# Shaping a minibinder against an Oceanisphaera cation transporter

The target is a cation transporter from Oceanisphaera, or possibly one domain of it: MITLTRLLAETSKVDRLVIQSHDMCMYLVELTLAGKPEVLAGEDGRPRVFRSIEHIKEALAELEVAGAVLVQHSPYHEMIGLAEESVPPLELDIVWPARQLG

The starting design is a minibinder of 80 residues: SERLRALNDAITIAHNALYGFKSEKAEKAILKAFKDLSDKELDELFDEYMEIMKGDLTEKSLNQLKENFKILKKFVKENR

Here is the predicted structure of the unmutated complex.
Amino acid sequence: MITLTRLLAETSKVDRLVIQSHDMCMYLVELTLAGKPEVLAGEDGRPRVFRSIEHIKEALAELEVAGAVLVQHSPYHEMIGLAEESVPPLELDIVWPARQLG
Amino acid sequence: SERLRALNDAITIAHNALYGFKSEKAEKAILKAFKDLSDKELDELFDEYMEIMKGDLTEKSLNQLKENFKILKKFVKENR
């Protein structure tokens, strides 16, 4: 995991951004940094929850993001308790804004 | 809104159906949420959903959501 503060201090480019969505108000962020996967953490050391994609874009506005996707998970996959290993998640390409410095 | 969240889930379920995965629970939940809506009301709800999503997604991905909605709408219409 990496905090937003550390990410902004140590990184200028994100290779891939994955926003994990379980509903329209709970978003988790995963980042690939120089080929290494990381989860964006809050200051409490837990995964940081965002309430909108716009808030994620604002928080990461200073970073160059090469590609971003939204992954939406089936609620009934989770409720059944059986792995549906052959079901690809719904992946939606995100329009990511150009890097903003200051 | 609870109805927009239900629509988001149903669009994801429609994606799974394209890959041949169906769930009786999922189908019942879709009908419980939407069978009392007219086709016009369902279209209006989807328009609201797309206004939320259009600022964030590429045109390719917005088109995928439209195709998933067509599958969902056909299912609701046939089972109403």

The binder's helix 1 lies across target Met24, Gln72 to Tyr76, and Val87 to Leu90, while helix 2 rests against target Tyr76. Helix 3, helix 4 and the loop between them meet the target's Leu92 to Val95, where a strand runs into a loop. Helix 3 also reaches target Met24, Ile53 and Lys57.

Every structure and outcome here is a computational prediction, and none comes from an assay. Each mutant is made from the best design so far, called the baseline, and compared with it. Edits always refer to binder residues.

## The binder's loops and the end of helix 3

What does Lys22Arg + Gly55Gln do to the starting design?

Computed binding goes up, and both edits enter the baseline. Lys22, in a loop, has no lasting contact with the target, whereas Arg22 grazes target Ile80. Position 55 in helix 3 only brushes target Lys57, before and after. Such faint contacts do not explain the gain, though glutamine may steady the helix better than flexible glycine.

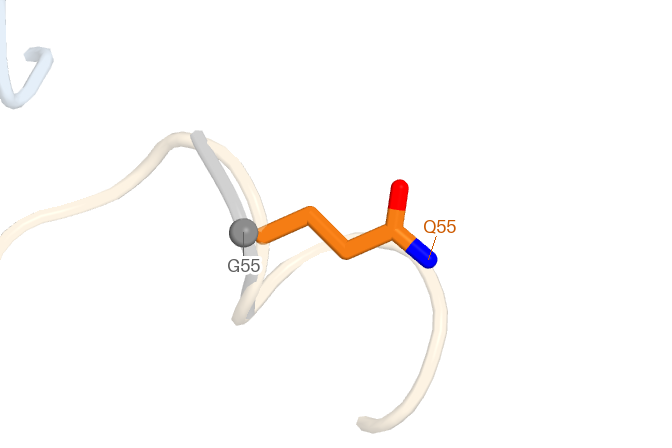
Gly55Gln, with no target residue near enough to draw; close-ups show the old side chain in gray, the new one in orange and target residues in blue. Only one of the repeated predictions is pictured each time, with dashes for its possible hydrogen bonds; a bond that most other predictions lack is treated as absent in the text.

How does Asp56Leu + Leu57Glu fare?

It is predicted to weaken binding greatly and is dropped. Asp56 forms a salt bridge with target Lys57, and binder Leu57 rests on target Leu92. The mutant swaps these roles: Leu56 meets target Leu70, Leu92 and Ile94, while Glu57 takes the salt bridge. Binder Gln55 gains contacts, but binder Thr58 loses its backbone hydrogen bond to target Asp93, suggesting that the swap pulls the loop out of line with the strand.

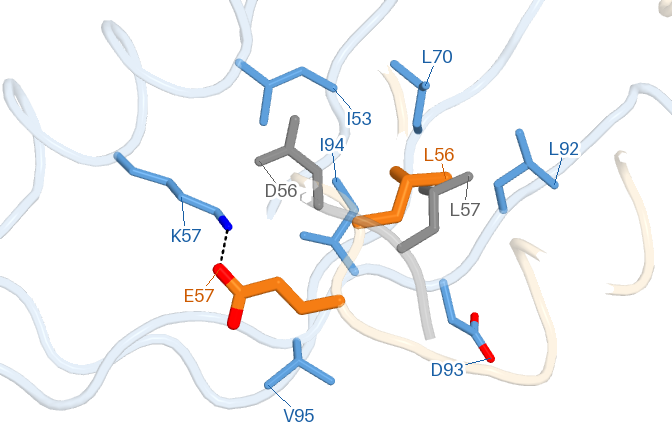
Asp56Leu + Leu57Glu among target Ile53, Lys57, Leu70 and Leu92 to Val95.

## Helix 1 and the target's Gln72 to Tyr76

What happens with Asn8Gln + Thr12Tyr?

Computed binding goes down sharply, so the baseline stays. Gln8 keeps the hydrogen bond that Asn8 makes to target Gln72 but leaves target Met24. Thr12 fits against target Gln72, His73 and Ser74, whereas Tyr12 lies against Ser74 and His77. Both side chains grow, and this face of the helix may sit too near the target to accommodate them.

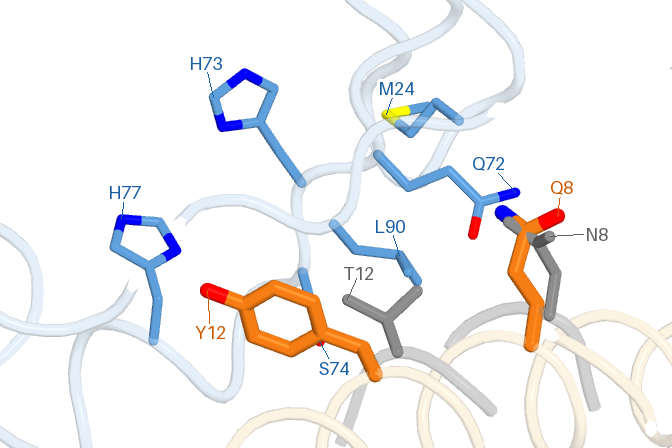
Asn8Gln + Thr12Tyr with target Met24, Gln72, His73, Ser74, His77 and Leu90.

What comes of Thr12Leu + His15Phe + Thr58Tyr?

The combination is predicted to weaken binding substantially and is not kept. Leu12 shifts toward target His73 and Leu90. Phe15 stays on target Leu90 but lacks the histidine's contact with Pro89 and hydrogen bond to the Pro88 backbone. In the binder's loop, Tyr58 preserves the backbone bond to target Asp93. Extra bulk at position 12 is again a plausible cause, though it is not isolated.

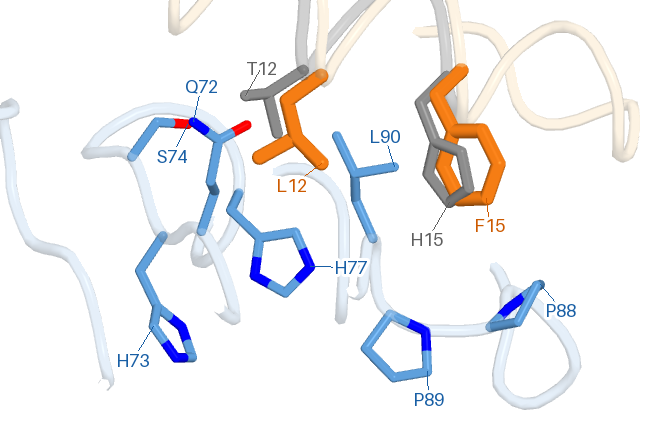
Thr12Leu + His15Phe beside target Gln72 to Ser74, His77 and Pro88 to Leu90.

Does Asp9Val + Ala29Ile + Lys60Thr change the prediction?

Computed binding goes down, and the edits are set aside. Val9 adds target Tyr76 to the existing Pro75 contact, Ile29 remains on that tyrosine, and Thr60 gives up a faint touch on target Asp93. Meanwhile binder Ile13 and Lys25 come off the tyrosine, and binder His15 leaves target Pro89. The new branched side chains may displace their neighbours more than they add useful packing.

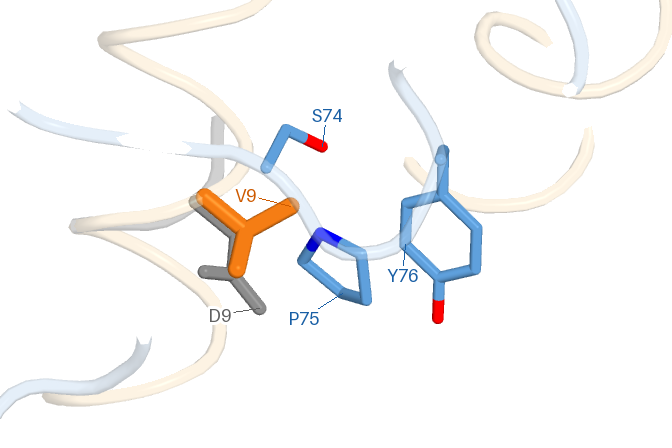
Asp9Val next to target Ser74, Pro75 and Tyr76.

## Helix 4 and the surroundings of target Tyr76

What is the effect of Lys25Val + Ser61Phe?

Computed binding falls far below the baseline, which stands. Lys25 lies on target Tyr76 and Met79, while Ser61 in helix 4 tucks against target Leu92 and hydrogen-bonds to the Asp93 backbone. The mutant cannot be placed reliably on the target. Phenylalanine has no hydroxyl for that bond and may be too large, and shortening residue 25 could also cost packing.

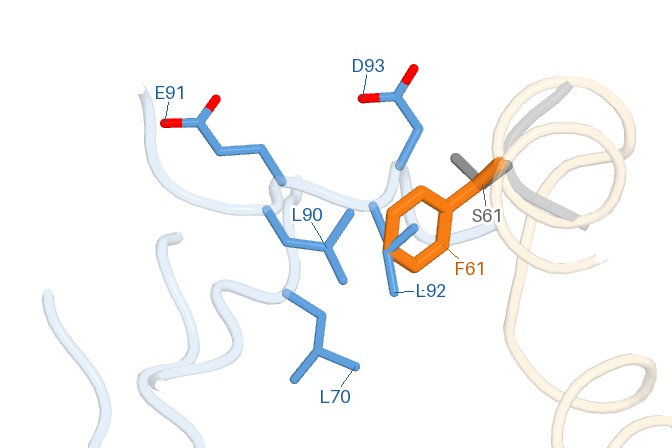
Ser61Phe laid onto the earlier design's pose, with target Leu70 and Leu90 to Asp93.

How does Ile13Lys + Phe21Trp + Ala26Lys compare?

This mutant is predicted to weaken binding and is discarded. Trp21 keeps the old contact with target Val87, and Lys26 forms a salt bridge with target Glu84. However, binder positions 13, 26 and 29 all lose target Tyr76. The new charge pair apparently does not repay the loss of nonpolar packing around that ring.

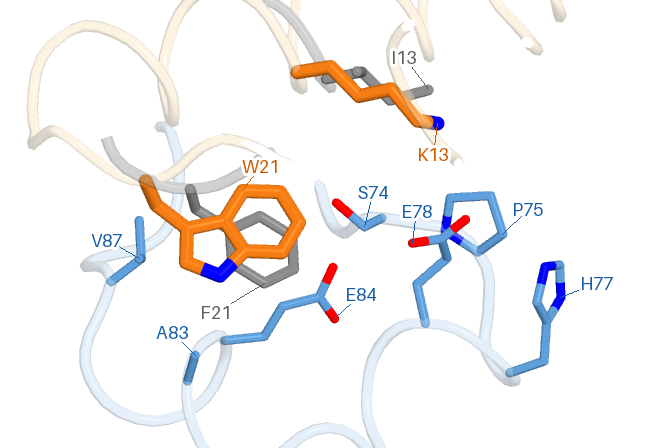
Ile13Lys + Phe21Trp with target Ser74, Pro75, His77, Glu78, Ala83, Glu84 and Val87.

What about Ser23Ala + Ser61Val?

Computed binding drops steeply, and neither edit is kept. No dependable bound arrangement emerges, so only the old contacts offer clues. Ser23 merely skims target Tyr76 and Ile80, whereas Ser61 bonds to the target's Asp93 backbone. Valine removes that hydroxyl and adds a branch close to the strand, making it the likelier cause.

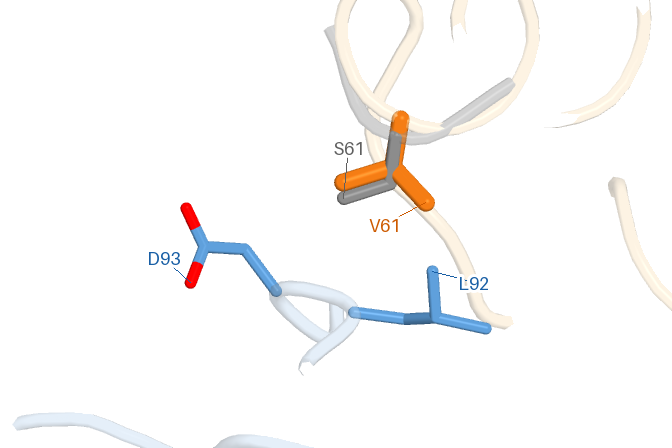
Ser61Val beside target Leu92 and Asp93.

Where does Leu4Ile + Ile13Leu + Tyr49Glu lead?

It is predicted to weaken binding severely, leaving the baseline in place. Before the edits, Leu4 grazes target Met24, Tyr49 of helix 3 presses on it, and Ile13 meets target Tyr76. The mutant's position on the target is uncertain. A charged glutamate would be a poor replacement for an aromatic ring beside methionine, but the subtler edits may matter too.

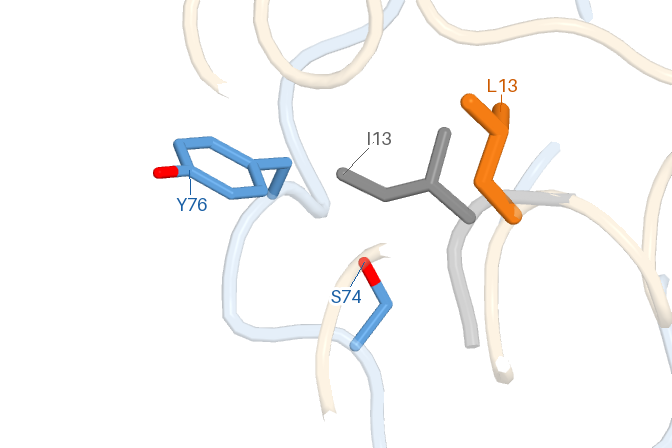
Ile13Leu near target Ser74 and Tyr76.

Does Asn16Gln + Thr58Ile make a difference?

Computed binding is about the same, so the baseline is retained. Gln16 still meets target Val87. Ile58 keeps the threonine's contacts with target Asp93 and Val95, including a backbone bond that needs no side-chain hydroxyl. Binder His15 loses its hydrogen bond to target Pro88 and its contact with Pro89, which suggests that neither is essential.

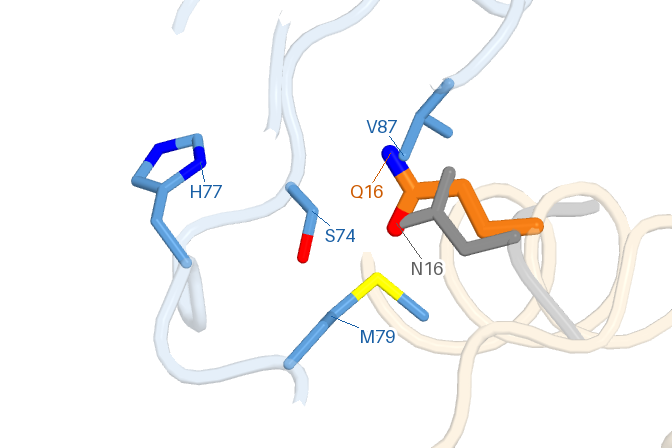
Asn16Gln with target Ser74, His77, Met79 and Val87.

What does Leu4Ile + Ser61Thr do?

Computed binding goes down a long way, and the pair is rejected. The contacts do little to explain it: Thr61 keeps the serine's packing on target Leu92 and bond to Asp93, and Ile4 engages target Met24 more fully. Binder Asp9 does come close to target Asp23, a potentially repulsive pairing. Position 61 may have no room for an extra methyl group, but Leu4Ile has also appeared in an earlier large loss.

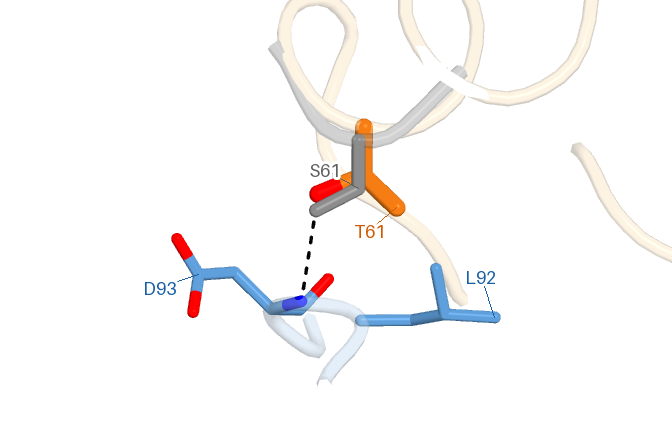
Ser61Thr alongside target Leu92 and Asp93.

How does the design respond to Ile13Ala + Ile52Lys?

Computed binding holds roughly level, and the baseline is unchanged. Ala13 only just reaches target Tyr76, and Lys52 loses the isoleucine's marginal contact with target Met24. Binder Asp9 now meets target Tyr76 and binder Lys25 meets target Glu78, perhaps in compensation. A large side chain at position 13 appears dispensable here.

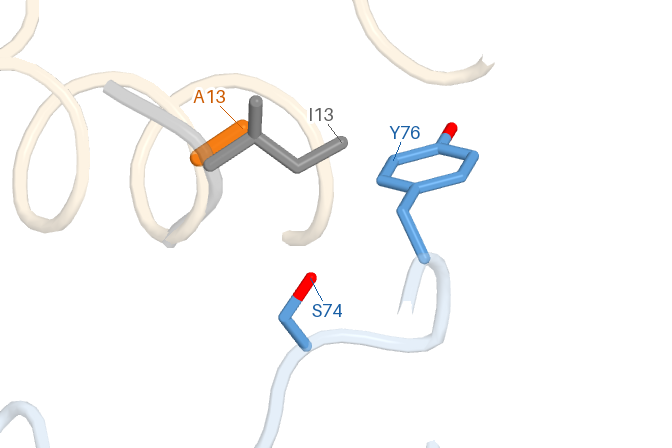
Ile13Ala with target Ser74 and Tyr76.

## Along the face of helix 1

What follows from Asn8Leu + Tyr19Arg?

The pair is predicted to weaken binding markedly and is left behind. Leu8 touches target Gln72 but cannot make the asparagine's hydrogen bond, and it loses target Met24. Tyr19 covers target Val87 and Pro88, while Arg19 scarcely reaches the proline. Binder His15 and Lys25 lose contacts too. Both replacements of Asn8 accompany large losses, hinting that its short amide suits this spot.

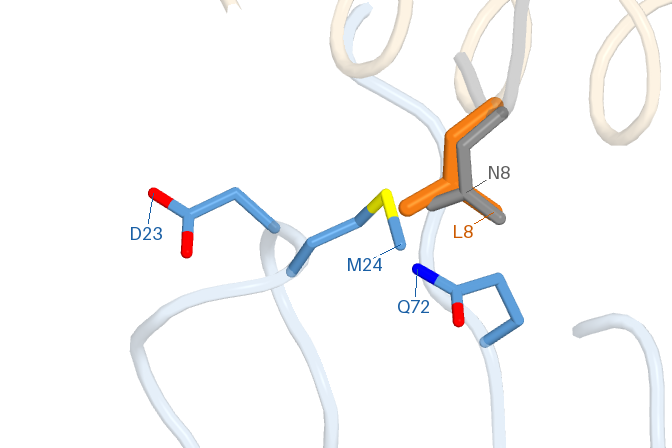
Asn8Leu near target Asp23, Met24 and Gln72.

And Asp9Ile + Ile13Gly?

Computed binding goes down, so neither edit carries forward. Ile9 spans target Pro75 and Tyr76, as valine does, while Gly13 loses the tyrosine altogether. Since alanine is tolerated at position 13, glycine's tendency to loosen a helix may be responsible. A branched nonpolar residue at position 9 is another candidate.

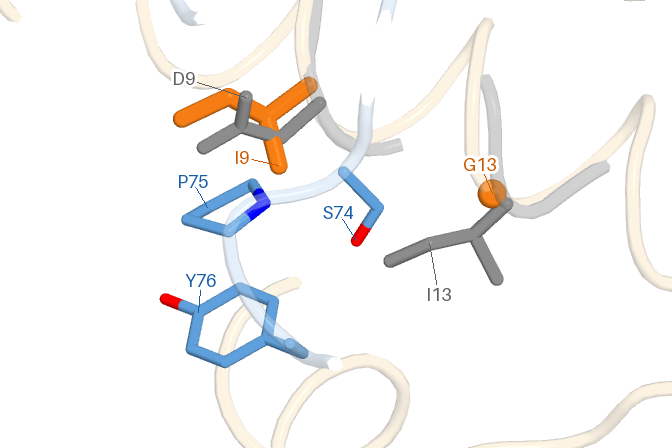
Asp9Ile + Ile13Gly beside target Ser74, Pro75 and Tyr76.

## The target's Val87 to Val95 stretch

What is predicted for Phe21Leu + Leu57Glu?

Computed binding goes down heavily, and the baseline stays. Phe21 lies against target Ala83 and Val87, and Leu57 against target Leu92, but the mutant has no trustworthy placement to compare. Both mutants carrying Glu57 fare very poorly, consistent with a cost for putting charge beside the target's leucine.

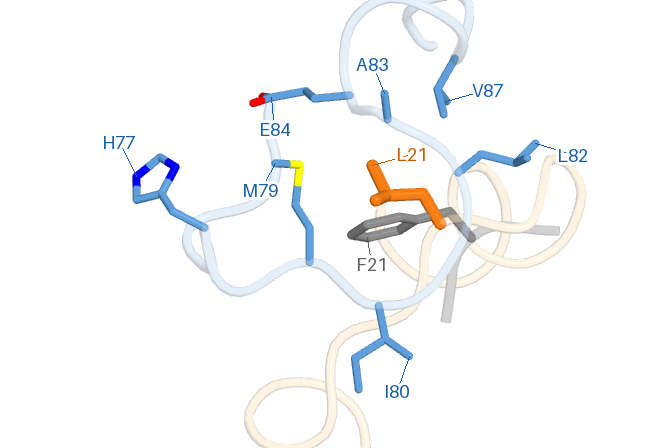
Phe21Leu with target His77, Met79, Ile80, Leu82, Ala83, Glu84 and Val87.

How does Asp9Asn + Leu57Phe turn out?

It is predicted to strengthen binding and becomes the baseline. Where Leu57 meets only target Leu92, Phe57 also reaches Ile53, Leu70 and Ile94, apparently filling a hydrophobic hollow. Asn9 stays on target Pro75 while shedding a negative charge, and binder Arg5 gains a salt bridge with target Asp23. Fuller packing and a better charge match could both contribute.

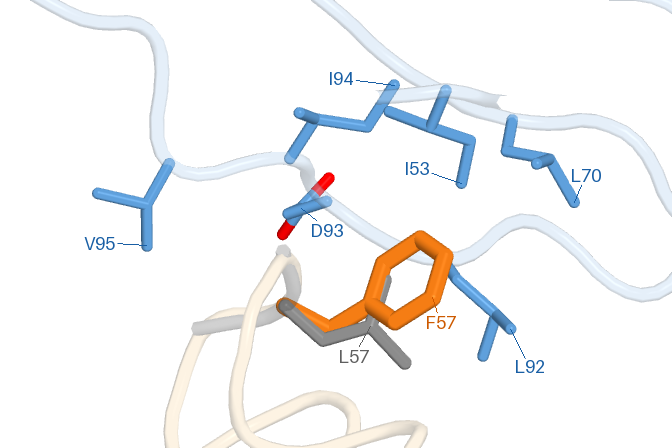
Leu57Phe among target Ile53, Leu70 and Leu92 to Val95.

What happens with His15Phe + Tyr19Lys + Asn68Ile?

Computed binding goes up, and all three edits join the baseline. Phe15 gives up the hydrogen bond to target Pro88 but lies on Pro89 and Leu90, a nonpolar surface suited to its ring. Lys19 keeps target Pro88, and position 68 still only brushes target Leu90. Binder Thr12 gains a hydrogen bond to target Gln72, and binder Phe21 reaches target Pro88. No edit can take sole credit, but the earlier loss involving His15Phe probably reflects its companions or context.

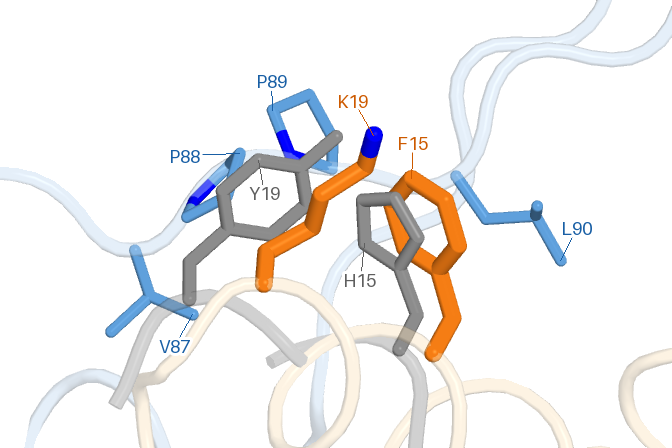
His15Phe + Tyr19Lys along target Val87, Pro88, Pro89 and Leu90.

What results from Phe15Val + Phe21Tyr + Asp56Lys?

These edits are predicted to weaken binding drastically and are not adopted. The modelled complex is too uncertain to show new contacts. Lys56 would replace the salt bridge to target Lys57 with a pairing of like charges. Val15 offers less surface to target Pro89 and Leu90, and Tyr21 adds a hydroxyl to a ring that sits on target Val87 and Pro88. Any of these could contribute.

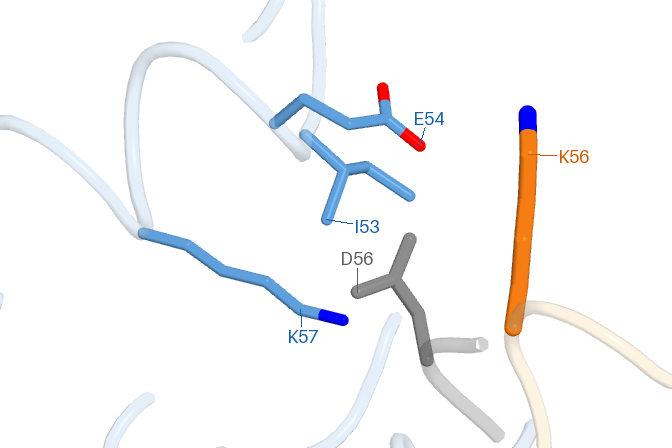
Asp56Lys with target Ile53, Glu54 and Lys57.

What effect does Phe21Lys + Ala26Gly have?

Computed binding hardly moves, and the baseline is kept. Lys21 leaves target Val87 and Pro88 for Glu78, and Gly26 retains only a trace of contact with target Tyr76. Binder Lys19 shifts from target Pro88 to Val87, binder Ser23 gains target Glu78, and binder Thr12 loses its bond to target Gln72. This region seems able to trade one set of contacts for another.

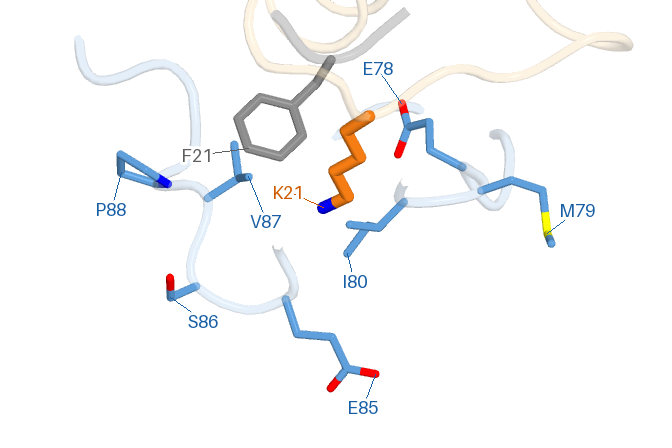
Phe21Lys with target Glu78 to Ile80 and Glu85 to Pro88.

## The whole interface

The best design carries Asp9Asn + His15Phe + Tyr19Lys + Lys22Arg + Gly55Gln + Leu57Phe + Asn68Ile, and its computed binding is far above that of the start.

Its sequence is: SERLRALNNAITIAFNALKGFRSEKAEKAILKAFKDLSDKELDELFDEYMEIMKQDFTEKSLNQLKEIFKILKKFVKENR

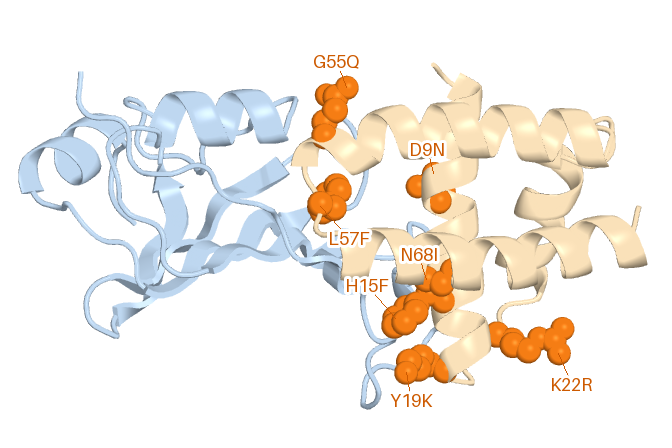
The final complex, with the target in pale blue, the binder in pale orange and side chains that differ from the start as orange spheres.

What does this target want from a binder?

Every mutant combines edits, so preferences at single positions are inferences. Around target Leu92, the predictions favor a large hydrophobic side chain such as binder Phe57, flanked by backbone hydrogen bonds from binder positions 56 and 58 to target Val95 and Asp93. They also favor keeping binder Asp56 opposite target Lys57, and the small binder Ser61 against the strand.

Along helix 1, they favor compact polar residues, Asn8 and Thr12, near target Gln72, with neutral Asn9 by target Pro75 and a ring at binder position 15 over target Pro89 and Leu90. The best design also keeps binder Tyr49 on target Met24, and binder Ile13, Ala26 and Ala29 around target Tyr76. Binder positions 13, 16, 21, 26, 52 and 58 tolerate at least some change.

The predictions disfavor designs that enlarge binder residue 12 or 61, replace Asn8 or Asp56, put glutamate at 49 or 57, or put lysines at 13 and 26. Added contacts alone are a poor guide, since several mutants gain a salt bridge or new packing while their computed binding goes down.